The target was a DUF6966 domain-containing protein from Gammaproteobacteria: MGPKTTELVNELEGCASFLRECSEVKWAYWLEKSASLLRSGQISGIDHYKGAFGGMGSINDLVLHPINGHTIKETEINSANEKLKVYFSTIDQLAEEVTKHAVFNE

The starting binder was an antibody Fv, numbered sequentially along each chain: VH: EVQLVQSGAEVKKPGESLKISCRGSGYVSARLFMGWVRQMPGKGLEWMGIINVFIGKTRYSPSFQGQVTISADKSINTAYLQWSSLKASDTAMYYCARLDQGRPDDPGDTDYWGQGTLVTVSS VL: DIQMTQSPSSLSASVGDRVTITCRASQSIYYRLNWYQQKPGKTPKLLIYAADDLESGVPSRFSGSGSGTDFTLTISSLQPEDFATYYCQQDYNKDPGSFGQGTKVEIK

The predicted pose of the binder on its target:
């Protein structure tokens, strides 16, 4: 794996680990699968990550909150959700860079 | 565990109104989406629309927009499907289903369907 | 609206046959594709979610593949209990998901 693909995998796995700490196992598994595809040399892992976003109930509707079954303190709800948004922003940037590099070298 | 229990079968005449229900058990949260699916006799499955039971926001499939009303009562974890004036072509099996997020503590998708409500509309 | 086109609408097969069913979306749905099995008088049963993930308790002879617009359900060795109607369904867009028209798998 190239340096940017390694960074992308690390961020996906970091985000998944964070979600598991919050008891969000479903979306953590999704991101882990995206990372696994990339580790196996399959750039389709980026499209798999993008598939988490979409219609009602997709990861873009996820709110980390005790009412939704997540283990986070009420005082940390805002910071947890901001941390998740930062993960997605970073992953989106890395995915774009990896995609551009693959297209250019083909 | 989540169970979806639907109201019983209905025999109606054209022009009558009807409201059928789907009651969930288990937790209720902002991630709970309930949908209605029609299956006409001998035909395939058709999504009619979905509702977030917690906030009451609905989306309809284009062919069902204006034909039915989907609503919810979050205090009893129940979704409803209503007709103001039934037609013979409304004769079908109607399922409710949980659509999307599943439980946060389960890595696999979860498959929850009500048992179905048979609606027969005949003169 | 995302239209789902399933092919074939029906097929006849023998126990032990390899069966493939295809589903095409009118636009990319990435991996947001589910496969359901329905037997007469029964509720639909989820087999495959997220294009290729096997639902718990579903036999390993079932598999899904594809992404984007083209998807396949494969039954590697058809069993007597597999004669049913199969539906693909997308859950990608914000409107309610759509089903393919179904594929009836019949005994030859």
């Amino acid at each position: 794996m190239g340096p940017k693909t390694t960074e992308l995998v690390n961020e996906l796995e970091g985000c998944a680990s964070f979600l598991r700490e919050c008891s969000e196992v479903k979306w953590a598994y999704w991101l882990e699968k995206s990372a696994s595809l990339l580790r196996s040399g399959q750039i389709s892992g980026i499209d798999h990550y993008k598939g988490a976003f979409g219609g009602m109930g997709s990861i873009n509707d996820l709110v980390l909150h005790p009412i939704n079954g997540h283990t986070i303190k009420e005082t940390e709800i805002n910071s947890a959700n901001e941390k998740l948004k930062v993960y997605f922003s970073t992953i989106d940037q890395l995915a774009e860079e990896v995609t551009k590099h693959a297209v250019f070298n083909e | 565990e989540v169970q979806l229990v639907q109201s019983g079968a209905e025999v109606k005449k054209p022009g009558e109104s009807l409201k059928i229900s789907c009651r969930g058990s288990g937790y209720v949260s902002a991630r709970l989406f309930m949908g209605w699916v029609r299956q006409m006799p001998g035909k395939g499955l058709e999504w009619m629309g979905i509702i977030n039971v917690f906030i009451g926001k609905t989306r309809y499939s284009p062919s069902f927009q204006g034909q039915v009303t989907i609503s919810a009562d979050k205090s009893i974890n129940t979704a409803y499907l209503q007709w103001s004036s039934l037609k013979a072509s409304d004769t079908a099996m109607y399922y409710c289903a949980r659509l999307d997020q599943g439980r946060p503590d389960d890595p696999g998708d979860t498959d929850y369907w009500g048992q179905g409500t048979l609606v027969t509309v005949s003169s | 609206d995302i239209q789902m086109t399933q092919s074939p609408s029906s097929l006849s097969a023998s126990v032990g046959d390899r069966v493939t069913i295809t589903c095409r979306a009118s636009q990319s749905i990435y991996y947001r594709l589910n496969w359901y099995q329905q037997k007469p008088g029964k509720t639909p049963k989820l087999l495959i979610y997220a294009a290729d993930d096997l639902e718990s308790g579903v036999p390993s002879r079932f598999s899904g593949s594809g992404s984007g617009t083209d998807f396949t359900l494969t039954i590697s060795s058809l069993q007597p209990e597999d004669f049913a109607t199969y539906y693909c369904q997308q859950d990608y867009n914000k409107d309610p998901g759509s089903f393919g028209q179904g594929t009836k798998v019949e005994i030859k």

In the starting model, the light chain lay against target helices bearing Tyr29, Trp30, Lys33, Asp47, His48 and Gly51. The heavy chain covered the target's Glu24 to Lys26 and its loop at Ile67 and Asn68, and both chains met the glycine-rich target loop around Met56. All structures and binding outcomes described here were computed rather than measured. Each mutant was compared with the parent sequence, meaning the best design at that point.

The heavy Asp100Asn/Pro104Ile mutant was predicted to bind less tightly than the parent sequence. In CDR-H3, Pro104 had made a backbone hydrogen bond with target Val25, whereas isoleucine only grazed target Glu24 and Lys26. Heavy Gln101 also lost its hold on target Lys26 and Gly57. Neither residue at heavy position 100 made steady contact, so any effect there was probably indirect.

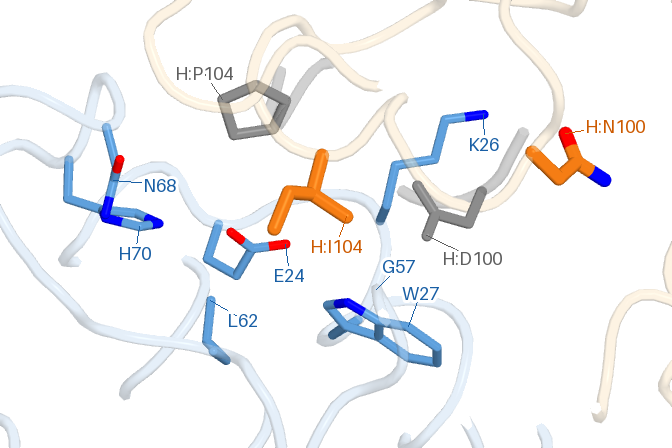
Heavy Asp100Asn/Pro104Ile is shown near target Glu24, Lys26 and Gly57, with old side chains gray, new ones orange and target residues blue. Dashes in these pictures mark polar contacts in a single prediction; the text follows the consensus of the predictions, so the two can differ.

Compared with the parent sequence, heavy Asp100His/Pro104Glu showed a loss of computed affinity. Histidine brushed target Lys26 and glutamate brushed target Val25, while the backbone hydrogen bonds from heavy positions 101 and 104 disappeared. Both mutants so far had removed Asp100, which may have helped shape CDR-H3, but neither isolated its role.

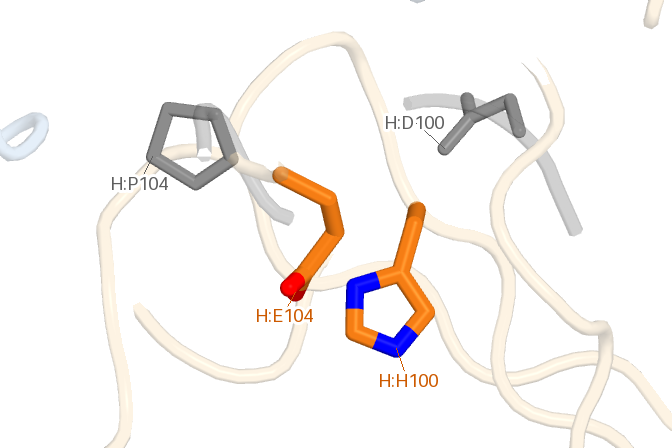
Heavy Asp100His/Pro104Glu is shown with the old binder superposed on the new pose and no target residue near enough to draw.

With heavy Phe33Met and light Tyr49Asp, the antibody was expected to bind far worse. Phe33 had rested against target Met56 and Gly57, while the framework residue Tyr49 had no stable target contact. The mutant could not be placed reliably, so the loss of a flat aromatic surface against that loop remained only a possible cause.

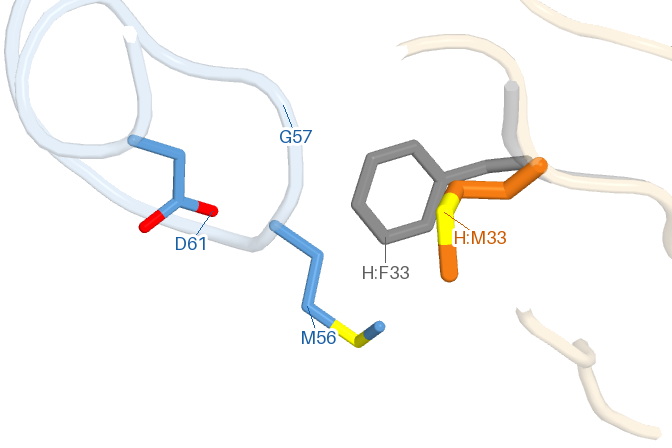
Heavy Phe33Met is superposed on the earlier pose beside target Met56, Gly57 and Asp61.

The mutant combining heavy Asp105Gly with light Asp53Trp was predicted to bind far less tightly. Light Asp53 had formed a hydrogen bond with target Tyr29 and a salt bridge with target Lys33, whereas heavy Asp105 hardly reached the target. No dependable pose emerged, but a bulky, uncharged indole was plausibly a poor replacement for that carboxylate.

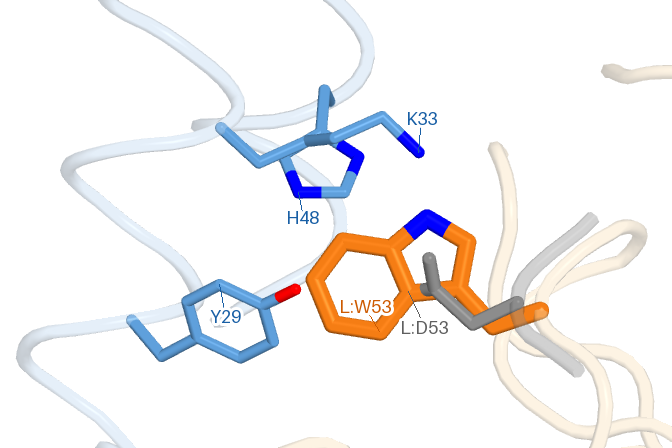
Light Asp53Trp is shown with target Tyr29, Lys33 and His48.

Relative to the parent sequence, heavy Asp106Pro with light Tyr31Phe showed essentially no change in modelled affinity and was not retained. Phenylalanine lay against target Asp47 and His48 as tyrosine had, suggesting that the hydroxyl was dispensable. Heavy position 106 gave up marginal contacts, and heavy Pro104 lost its hydrogen bond to target Val25, at no evident net cost.

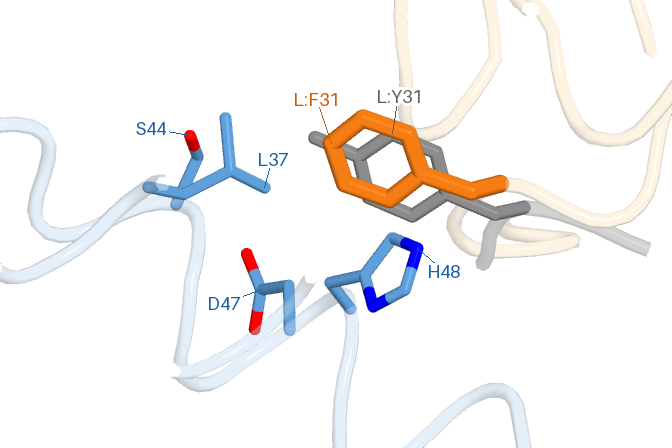
Light Tyr31Phe is shown among target Leu37, Ser44, Asp47 and His48.

When heavy Arg31Lys/Asn52Thr was introduced, predicted binding worsened. The salt bridge from Arg31 to target Glu24 gave way to lysine contacts with target Val63 and Asp61, including a hydrogen bond to the latter's backbone. Keeping the charge was apparently insufficient without arginine's reach. Heavy position 52 stayed peripheral. Elsewhere, heavy Tyr27 gained a hydrogen bond to target Asn68, but heavy Phe54 and Gln101 lost packing.

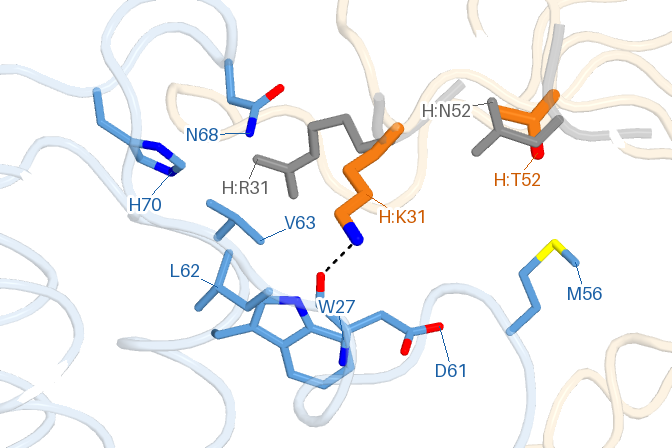
Heavy Arg31Lys/Asn52Thr is shown with target Met56, Asp61, Val63 and Asn68.

The heavy Arg31Gln/Asp105Phe mutant was expected to bind less tightly. Like lysine, glutamine bonded to the backbone of target Asp61 instead of pairing with Glu24, again suggesting that the salt bridge mattered. Phenylalanine found no lasting partner, and heavy Gln101 and Pro104 lost their backbone hydrogen bonds to the target.

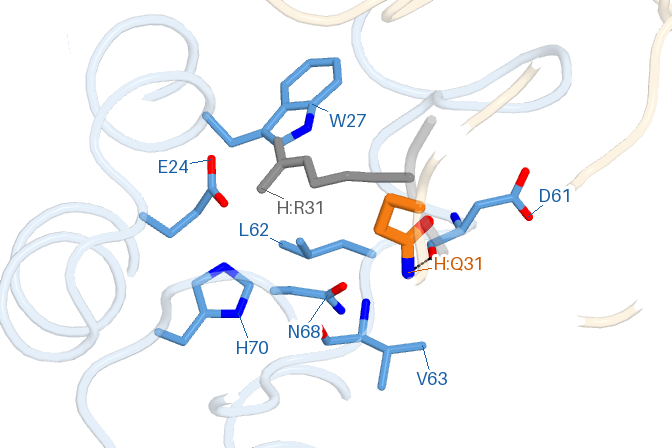
Heavy Arg31Gln is shown near target Glu24, Asp61 and Val63.

Against the parent sequence, heavy Ser29Asn/Arg59Met showed a gain in predicted affinity. Serine had only skimmed target Ile67 and Asn68, whereas the larger asparagine settled against Asn68. Methionine preserved arginine's contact with target Met56, perhaps suiting that nonpolar neighbour better. Either substitution could have supplied the gain, which came although heavy Gln101 lost contacts with target Lys26 and Gly57. This mutant became the parent sequence.

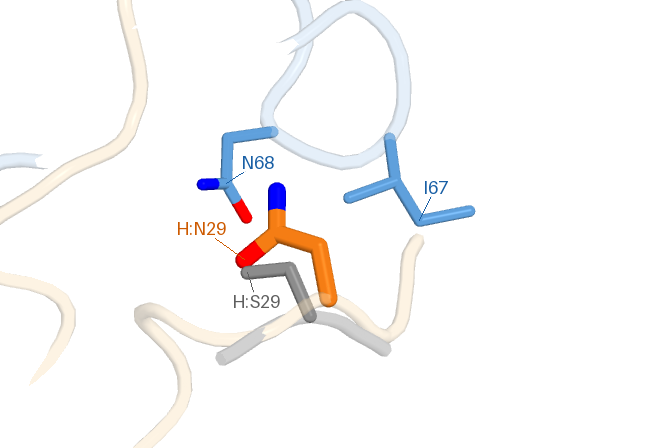
Heavy Ser29Asn is shown beside target Ile67 and Asn68.

With heavy Asn29Met/Asp106Ile, the antibody was computed to bind worse. Methionine did not maintain the contact with target Asn68, and neighbouring heavy Ala30 lost its backbone hydrogen bond to the same residue, a plausible source of the decline. Isoleucine gave up a faint contact with target Lys26, and new packing between light Tyr31 and target Trp30 did not appear to compensate.

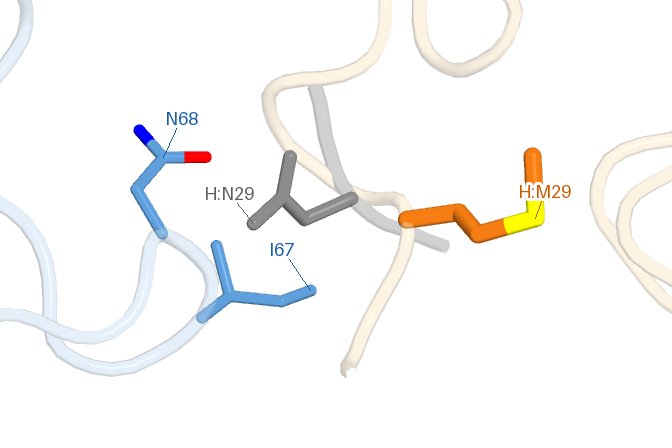
Heavy Asn29Met is shown with target Ile67 and Asn68.

The mutant carrying heavy Arg103Tyr and light Tyr31Ile was predicted to bind far less tightly. Arg103 had scarcely met target Lys26, while Tyr31 had covered target Asp47 and His48. Since phenylalanine had been tolerated there, branched isoleucine may have lacked the necessary flat surface, but the mutant's pose was too uncertain to establish a cause.

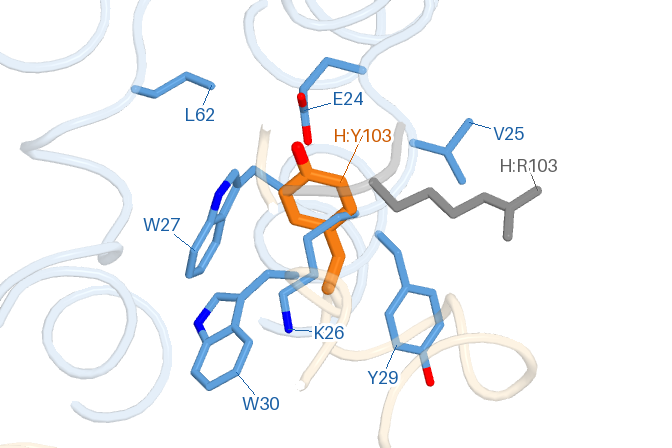
Heavy Arg103Tyr is superposed on the earlier pose near target Val25, Lys26, Trp27 and Trp30.

Compared with the parent sequence, heavy Phe54Tyr/Pro107Val showed about the same computed affinity and was set aside. Tyrosine preserved the aromatic contact with target Ile67, while valine leaned on target Val25 in place of proline's contact with target Tyr29. Both substitutions roughly conserved size, which may explain their tolerance.

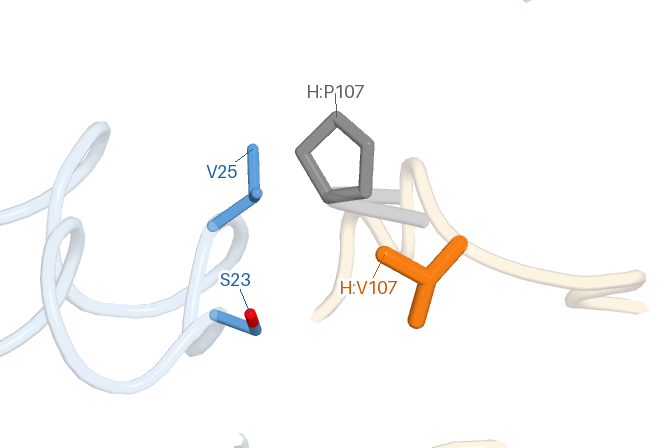
Heavy Pro107Val is shown near target Ser23 and Val25, with the old binder superposed on the new pose.

Once heavy Ala30Met/Pro104Phe was introduced, the antibody was expected to bind better. Methionine kept the backbone hydrogen bond to target Asn68 and extended across target Val63, His65, Ile67 and Asn68. Phenylalanine gave up proline's hydrogen bond but nestled against target Val25, Asn68 and Gly69. Together, the larger side chains probably buried enough surface to outweigh a lost salt bridge between heavy Asp109 and target Lys26. Both were carried into the parent sequence.

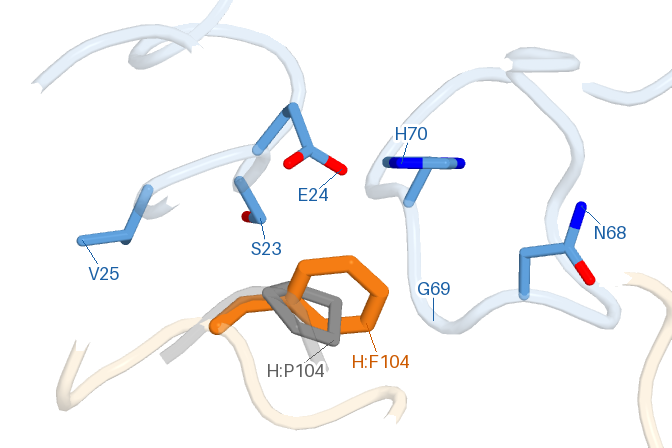
Heavy Pro104Phe is shown among target Val25, Asn68, Gly69 and His70.

The heavy Arg103Pro/Pro107Val mutant was predicted to bind about as tightly as the parent sequence, which was kept. The new proline came just within reach of target Lys26, where arginine had made no steady contact, and valine lost the packing against target Tyr29. Heavy Arg31 also approached the like-charged target Lys26. These contacts did not explain the absence of a penalty.

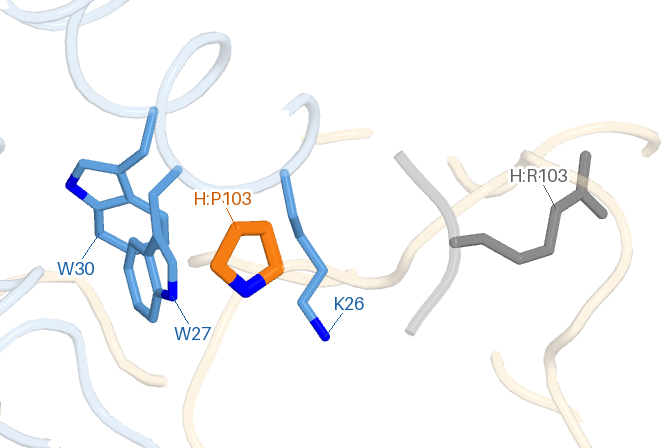
Heavy Arg103Pro is shown near target Lys26, Trp27 and Trp30, with the old binder superposed on the new pose.

Relative to the parent sequence, light Tyr31Gly/Tyr92Glu showed a large loss of modelled affinity. Glycine removed the ring covering target Asp47 and His48. Glutamate only grazed target Phe53 and Gly54, against which Tyr92 had packed, and the backbone hydrogen bond with target Gly55 vanished. Light Arg32 also lost its bond to target Ser58. Removing both rings probably loosened this side of the interface.

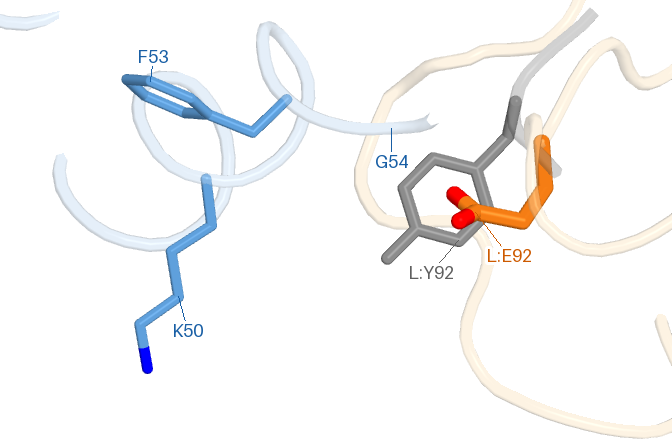
Light Tyr92Glu is shown beside target Lys50, Phe53 and Gly54.

With heavy Ile50Leu and light Arg32Asn, binding was computed to be worse. Leucine met target Met56 as isoleucine had. Asparagine retained the packing and hydrogen bond at target Gly51, but lost arginine's contact with target Trp30 and its bond to target Ser58. The shorter light-chain residue was therefore the likelier cause.

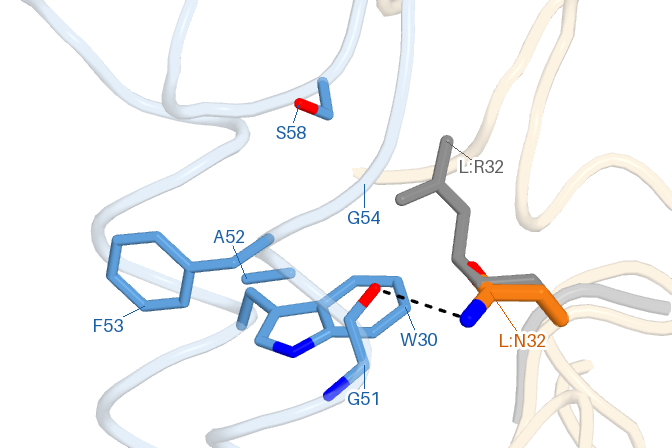
Light Arg32Asn is shown with target Trp30, Gly51 and Ser58.

The mutant pairing heavy Pro107Trp with light Arg32Tyr was predicted to bind far less tightly. Pro107 had rested on target Tyr29, and Arg32 had spanned target Trp30, Gly51 and Ser58. Either large ring might have crowded the interface, and tyrosine was unlikely to reproduce arginine's hydrogen bonds, but no reliable pose was available to test these explanations.

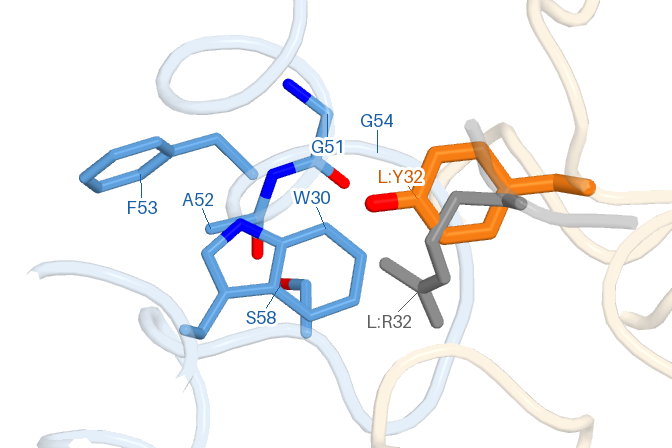
Light Arg32Tyr is shown near target Trp30, Gly51, Phe53 and Ser58.

The best design overall carried heavy Ser29Asn/Ala30Met/Arg59Met/Pro104Phe, had a confidently modelled interface and was predicted to bind far better than the starting antibody: VH: EVQLVQSGAEVKKPGESLKISCRGSGYVNMRLFMGWVRQMPGKGLEWMGIINVFIGKTMYSPSFQGQVTISADKSINTAYLQWSSLKASDTAMYYCARLDQGRFDDPGDTDYWGQGTLVTVSS VL: DIQMTQSPSSLSASVGDRVTITCRASQSIYYRLNWYQQKPGKTPKLLIYAADDLESGVPSRFSGSGSGTDFTLTISSLQPEDFATYYCQQDYNKDPGSFGQGTKVEIK

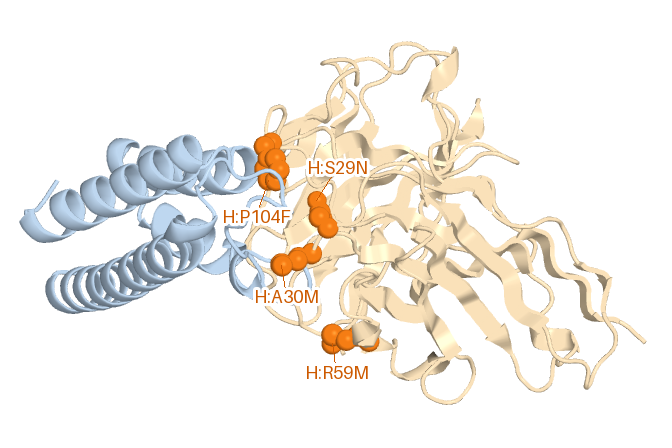
The final complex is shown with the target pale blue, the binder pale orange and side chains that differ from the start as orange spheres.

The predictions favored a heavy chain that enclosed target Asn68, with a compact amide at position 29, a long nonpolar side chain at 30 and an aromatic ring at 104. They also favored heavy Arg31 opposite target Glu24, and nonpolar residues at heavy positions 33, 50 and 59 around target Met56. On the light chain, they favored aromatic rings at 31 and 92, arginine at 32 to reach from target Trp30 to Ser58, and aspartate at 53 facing target Tyr29 and Lys33. Light Tyr30 and Asp52 also held contacts but were never varied.

Modest changes at heavy 54 and 107 were tolerated, as was phenylalanine at light 31. The predictions disfavored mutants that removed interface rings, replaced heavy Arg31, heavy Asp100 or light Arg32, or placed tryptophan at light 53 or heavy 107. Because every substitution was tested with a partner, these preferences for individual positions remained inferences.